Student: The target is a DUF2288 domain-containing protein from Cellvibrionales.

Target sequence: MDRDELNIQTAKISWKELEIFFAKGSAIYVSSKLDLIDVGLEIFLDNKIKIKQWISDDMVSKVSDYQAEAWTNSDATLWSLVIKPWVLVQPLKVTSFHGENKN

Starting binder sequence: MSARERRDREIDREIDAILDDVLAGRAAGDEARLARARSRYRRLARSPEEEKRVIERFRAHLAARRRRLGPALISPAENVRIQLLMFFQ

Co-folded model of the target and the binder:
Amino acid sequence: MDRDELNIQTAKISWKELEIFFAKGSAIYVSSKLDLIDVGLEIFLDNKIKIKQWISDDMVSKVSDYQAEAWTNSDATLWSLVIKPWVLVQPLKVTSFHGENKN
Amino acid sequence: MSARERRDREIDREIDAILDDVLAGRAAGDEARLARARSRYRRLARSPEEEKRVIERFRAHLAARRRRLGPALISPAENVRIQLLMFFQ
């Protein structure tokens, strides 16, 4: 498992399709400020130090009821990456200021 | 051939059969076929250590199918949907 393999594993998925995994407690929010592939790799590798740091910084967390409601109401589509037992979800970036490769 | 290698070949044959059913079932909307594929997948791993190997081998087999069939047939979204279908209760 490396970055290139994980990059091809990401896709945009509607929140409607992800809601059941949120209900099971399997959905993990990833801030749009982070590289979803980096987060996925560190979780796969079980890097507890990086994961705890991201949690402390409010960059990674279980999806909250508030977030889930907002995404349901807006028919949101999110970047998704499966790292069993989790599905990582990240809001889409809409600003061109960042100018970076797709998340 | 070692016991591990024999078991891995058995796992690979099972994954190929399961993927055949998953892809055909999704294309046809055949929920019974999908349910049988999910059940067959759940029975495959014999231990927590083997479950990790099964997940990684399933991903590798799915990736090989994507290379052969092309992203028009197995899109990035379909790839995620198949993993969601198979890896979660």

Nothing here is measured; the structures and the effects on binding are all computed predictions.

In the first round, does Q83W disrupt the binder's association with the target?

Tutor: Yes, association is predicted to be severely disrupted. Q83, in the binder's fourth helix, hydrogen-bonds to target Q9 and rests against target V82. Tryptophan keeps only the V82 contact, and binder R59, N79 and F87 lose hydrogen bonds to the target too. The bulky ring probably unsettles its neighbours.

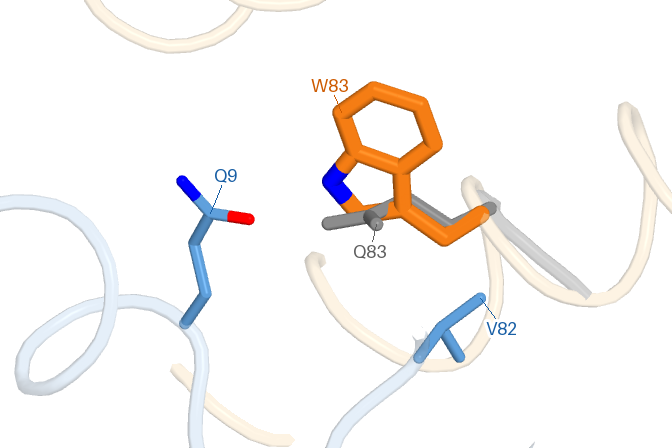
Q83W beside target Q9 and V82, with the old side chain gray, the new one orange and the target's residues blue. Here and below, any dashes link polar atoms that lie close in one sampled model; some don't hold up in repeat predictions, and the text doesn't count them.

Student: Can F87D be regarded as beneficial for engagement of the target?

Tutor: No, it is predicted to be highly detrimental. F87, at the end of the binder's fourth helix, makes a backbone hydrogen bond to target K84. Aspartate touches K84 but lacks that bond, and binder R59 loses contact with target M1. An acid might seem a natural partner for lysine, but the site appears to prefer a large nonpolar ring.

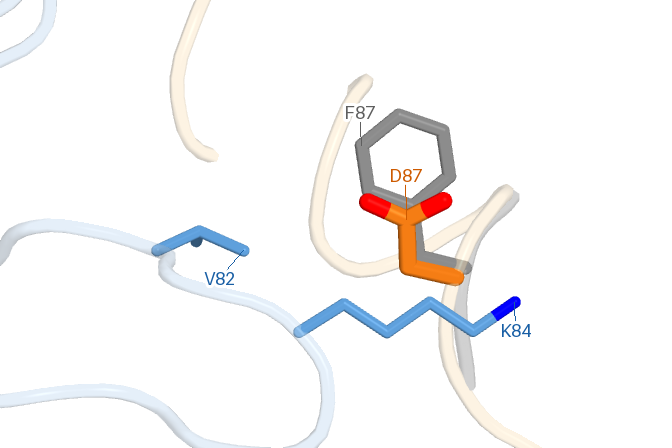
F87D with target V82 and K84.

Student: Would Q83L likely compromise the binder's hold on the target?

Tutor: Unlikely; the predicted hold stays about the same, so the starting design remains the running best. Leucine still meets target V82. Binder positions 83 and 79 lose their hydrogen bonds to target Q9, while binder R59 gains one. Since leucine gives up glutamine's bond at no clear cost, tryptophan's problem is more plausibly its size.

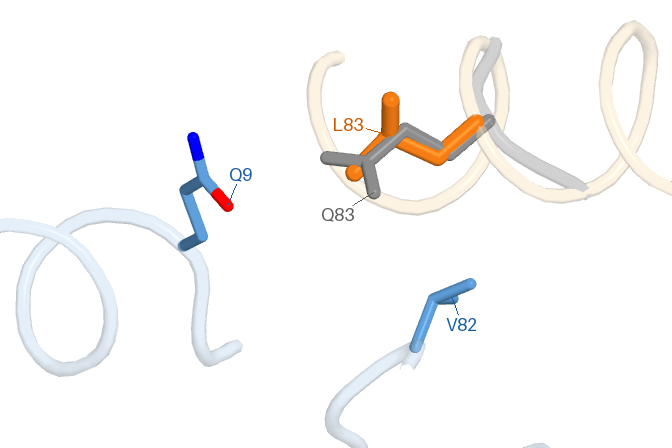
Q83L with target Q9 and V82.

Student: Is binding to the target worse or better with R66Q?

Tutor: Better, by prediction, and R66Q is carried forward. In the binder's third helix, glutamine preserves arginine's hydrogen bond to the backbone of target I8 and also nestles against that residue. Binder R59 gains hydrogen bonds to target Q9, and binder A63 reaches target E5, although binder N79, V80 and R81 give up some contact. The shorter side chain may let this helix settle more snugly.

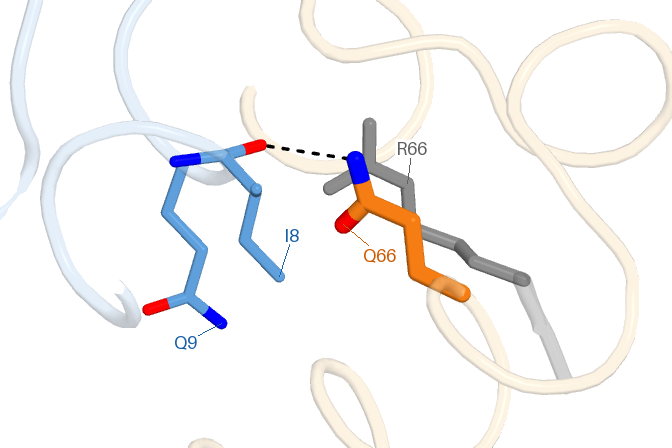
R66Q with target I8 and Q9.

Student: Is the R4Q variant a stronger binder than the running best?

Tutor: No, it is predicted to be about equivalent, and the mutation is dropped. Position 4 lies in the binder's first helix, where neither arginine nor glutamine makes lasting contact with the target.

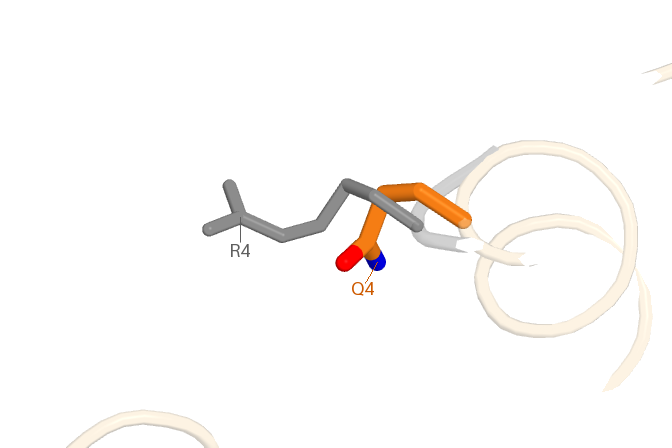
R4Q, with no target residue near enough to be drawn.

Student: Does Q66V disrupt the binder's association with the target?

Tutor: Yes, the modelled association weakens, so binder Q66 stays. Valine cannot form glutamine's side-chain hydrogen bond to the backbone of target I8, and it makes no persistent contact of its own. Binder A63 and F87 also lose contacts, and gains at binder P76, N79 and V80 apparently do not compensate. The position seems to need both reach and a hydrogen-bond donor, which arginine and glutamine share.

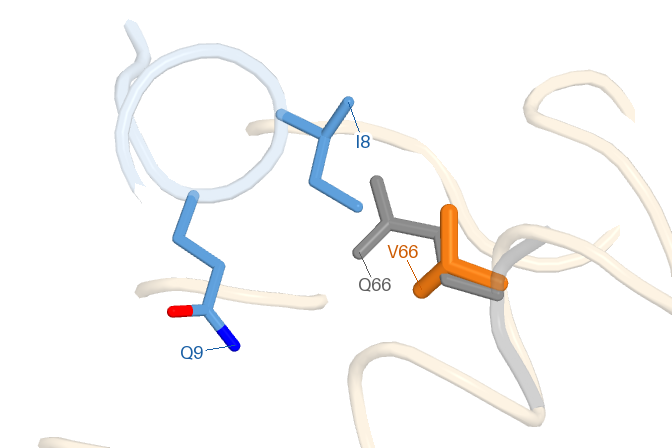
Q66V with target I8 and Q9.

Student: Can F88L be counted as a benefit for engaging the target?

Tutor: No, it is predicted to be inconsequential and is not kept. F88, in the loop after the binder's fourth helix, lies against target F21, S26, V82, P85 and V87. Leucine covers much the same surface, trading target S26 for W86, and a backbone hydrogen bond to target K24 shifts from binder Q89 to L88. Either nonpolar side chain seems to suit this largely hydrophobic patch.

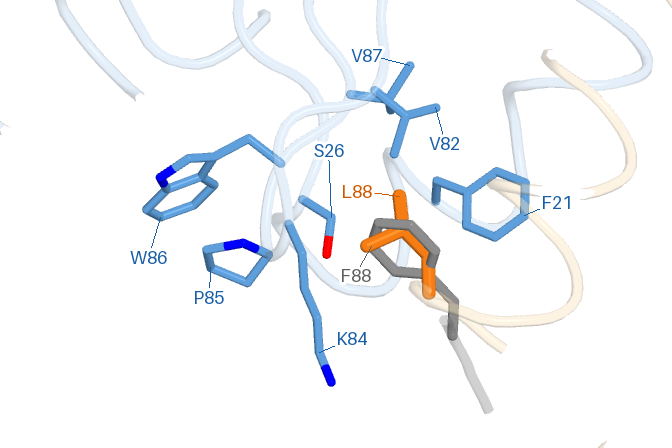
F88L with target F21, S26, V82, K84, P85, W86 and V87.

Student: Would E56D be likely to loosen the binder's hold?

Tutor: Unlikely; the computed hold is about the same, and the running best stands. In the binder's third helix, both glutamate and the shorter aspartate lean on target F44. Binder N79 regains its hydrogen bond to target Q9, with no evident benefit.

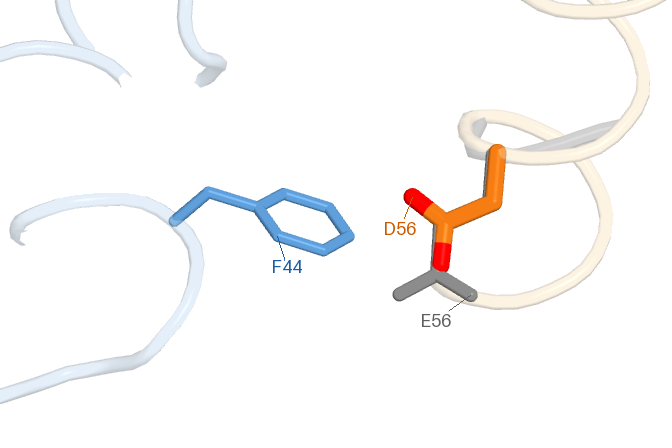
E56D with target F44.

Student: Is binding worse or better with R81W?

Tutor: Far worse, in the prediction. R81, in the binder's fourth helix, touches target I13 and forms a salt bridge with target E17. Tryptophan lies against E17 but has no positive charge to offer it. Losing that pairing is the likely cost, even though a salt bridge appears between binder E51 and target K84.

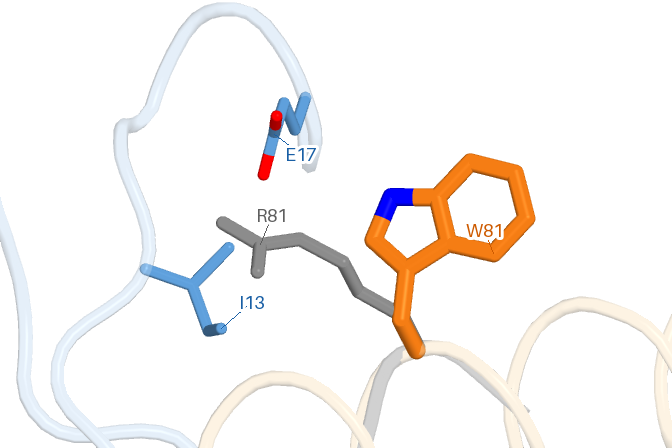
R81W with target I13 and E17.

Student: Does the I55L variant bind more strongly than the running best?

Tutor: No, its expected strength is about equal, so isoleucine stays. Both side chains sit against target K84 from the binder's third helix, and no other contact changes. The difference in branching seems to matter little here.

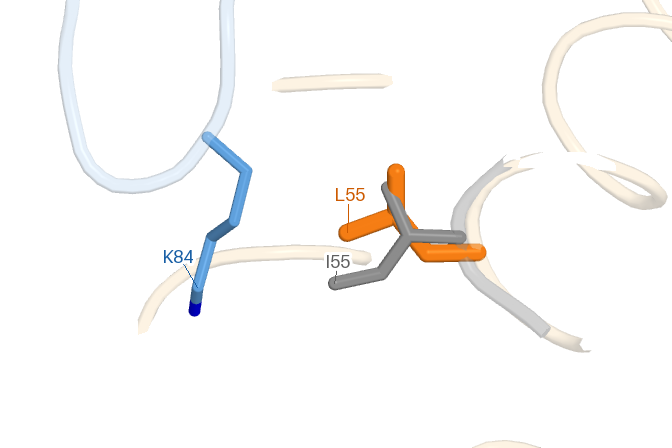
I55L with target K84.

Student: Does N79S disrupt association with the target?

Tutor: No, association is predicted to be promoted, and N79S joins R66Q in the running best. Going into this round, N79 in the binder's fourth helix simply touches target Q9. Serine instead hydrogen-bonds to the backbone of target I8. Binder Q66 and Q83 gain hydrogen bonds to target Q9, and binder F87 meets target V82. The small hydroxyl side chain may leave room for its neighbours to arrange themselves around Q9.

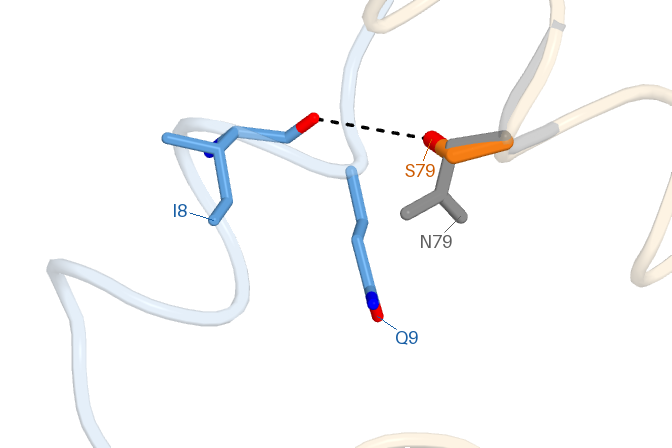
N79S with target I8 and Q9.

Student: Can E56T be regarded as helpful for engaging the target?

Tutor: No, it makes little predicted difference and is left out. Threonine only grazes target F44, where glutamate makes fuller contact, and binder R59 gains a salt bridge with target E5. Either these changes offset each other or the F44 contact contributes little.

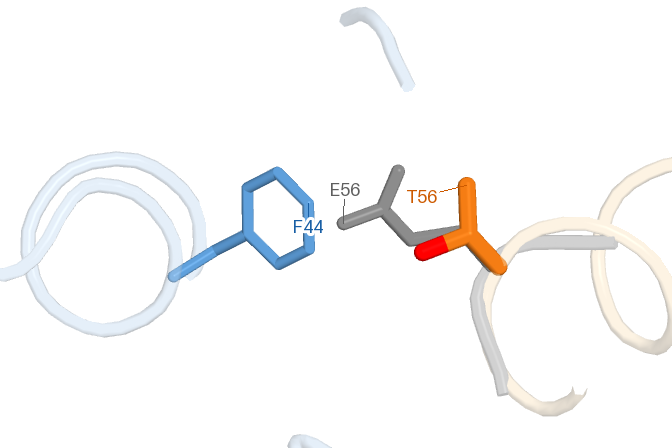
E56T with target F44.

Student: Would R81I likely compromise the hold on the target?

Tutor: Yes, the predicted hold is much weaker. Isoleucine makes a nonpolar contact with target I13, but the salt bridge to target E17 is gone, and nothing changes elsewhere. An aromatic and an aliphatic replacement both fare very badly, which points to the charge of binder R81 as the important feature.

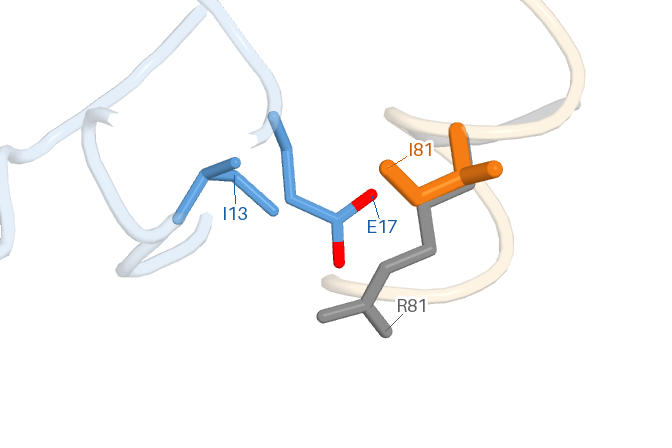
R81I with target I13 and E17.

Student: Is binding to the target worse or better with E56N?

Tutor: Neither; modelled binding is essentially unchanged, and glutamate stays. Asparagine keeps the contact with target F44, while binder F87 slips off target V82. With aspartate, threonine and asparagine all tolerated, binder position 56 seems to need neither a negative charge nor a precise length.

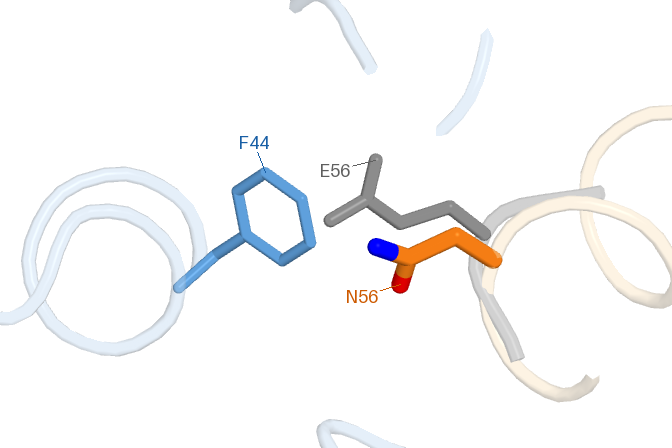
E56N with target F44.

Student: Is the R67G variant a stronger binder than the running best?

Tutor: No, it is predicted to be weaker. R67, in the binder's third helix, lies along target I8, and glycine has no side chain to do so. Binder R68 picks up contact with I8, but binder A63, Q83 and F87 lose their links to target E5, Q9 and V82, respectively. Both the missing side chain and glycine's tendency to loosen helices could contribute.

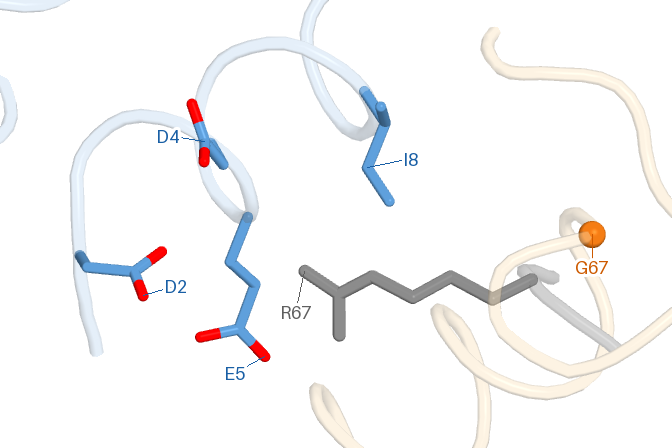
R67G with target D2, D4, E5 and I8.

Student: Does F88L disrupt association now that the binder carries N79S?

Tutor: No, predicted association is again largely unaffected, and phenylalanine is retained. Leucine keeps target F21, V82, P85, W86 and V87, exchanging S26 for K84. It again takes over the backbone hydrogen bond to target K24 from binder Q89, while binder F87 loses its bond to target K84. The repeat suggests that covering this patch does not require an aromatic ring.

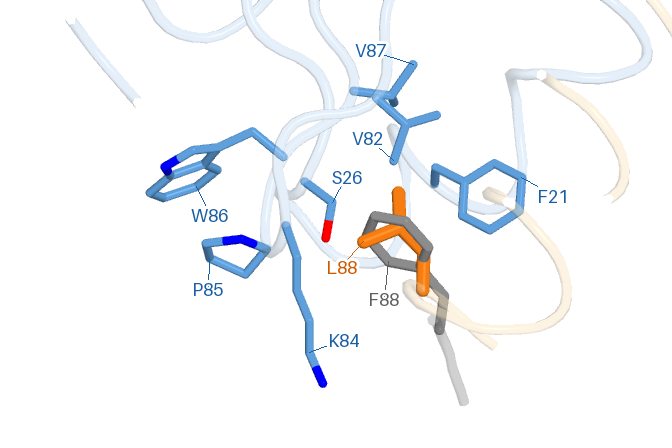
F88L amid target F21, S26, V82, K84, P85, W86 and V87.

Student: Can A60E be regarded as beneficial for engagement of the target?

Tutor: No, it is computed to be inconsequential and is not adopted. A60, in the binder's third helix, makes a backbone hydrogen bond to target E5. Glutamate instead puts a negative charge near that acid, and binder F87 loses touch with target V82. These changes look unfavorable, so the contacts do not explain the neutral result.

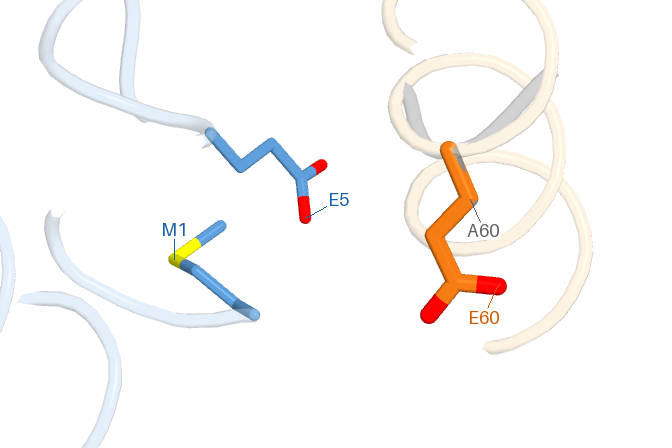
A60E with target M1 and E5.

Student: Which design comes out best overall?

Tutor: The one carrying R66Q and N79S. It is predicted to bind far better than the starting design, and its interface is modelled with confidence.

Final binder sequence: MSARERRDREIDREIDAILDDVLAGRAAGDEARLARARSRYRRLARSPEEEKRVIERFRAHLAARQRRLGPALISPAESVRIQLLMFFQ

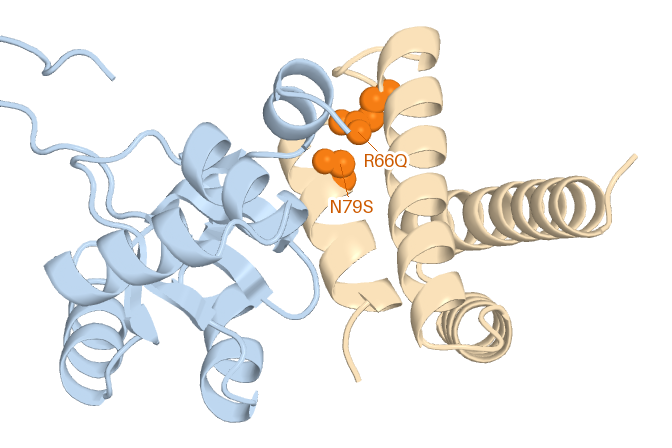
The whole final complex, with the target pale blue, the binder pale orange and the side chains changed by R66Q and N79S as orange spheres.

Student: So what does this target want from a binder?

Tutor: The predictions favor an interface carried by the binder's third and fourth helices and its closing loop. Around target I8 and Q9, they favor well-fitted hydrogen-bonding side chains: glutamine at binder position 66 and serine at 79, with R67 alongside. Opposite target E17, they favor arginine at binder position 81, apparently for its positive charge.

Near target V82 and K84, they favor phenylalanine over aspartate at binder position 87, and a medium-sized side chain, glutamine or leucine, at 83. Binder L84 and F88 cover the hydrophobic patch around target F21, V82 and V87; leucine serves about as well at 88, while 84 is untested. Binder positions 4, 55, 56 and 60 tolerate the mutations tried.

The binder changes that the predictions most strongly disfavor are tryptophan at 83, aspartate at 87 and hydrophobic replacements at 81. They also weigh against valine at 66 and glycine at 67, each of which gives up its position's contact with target I8.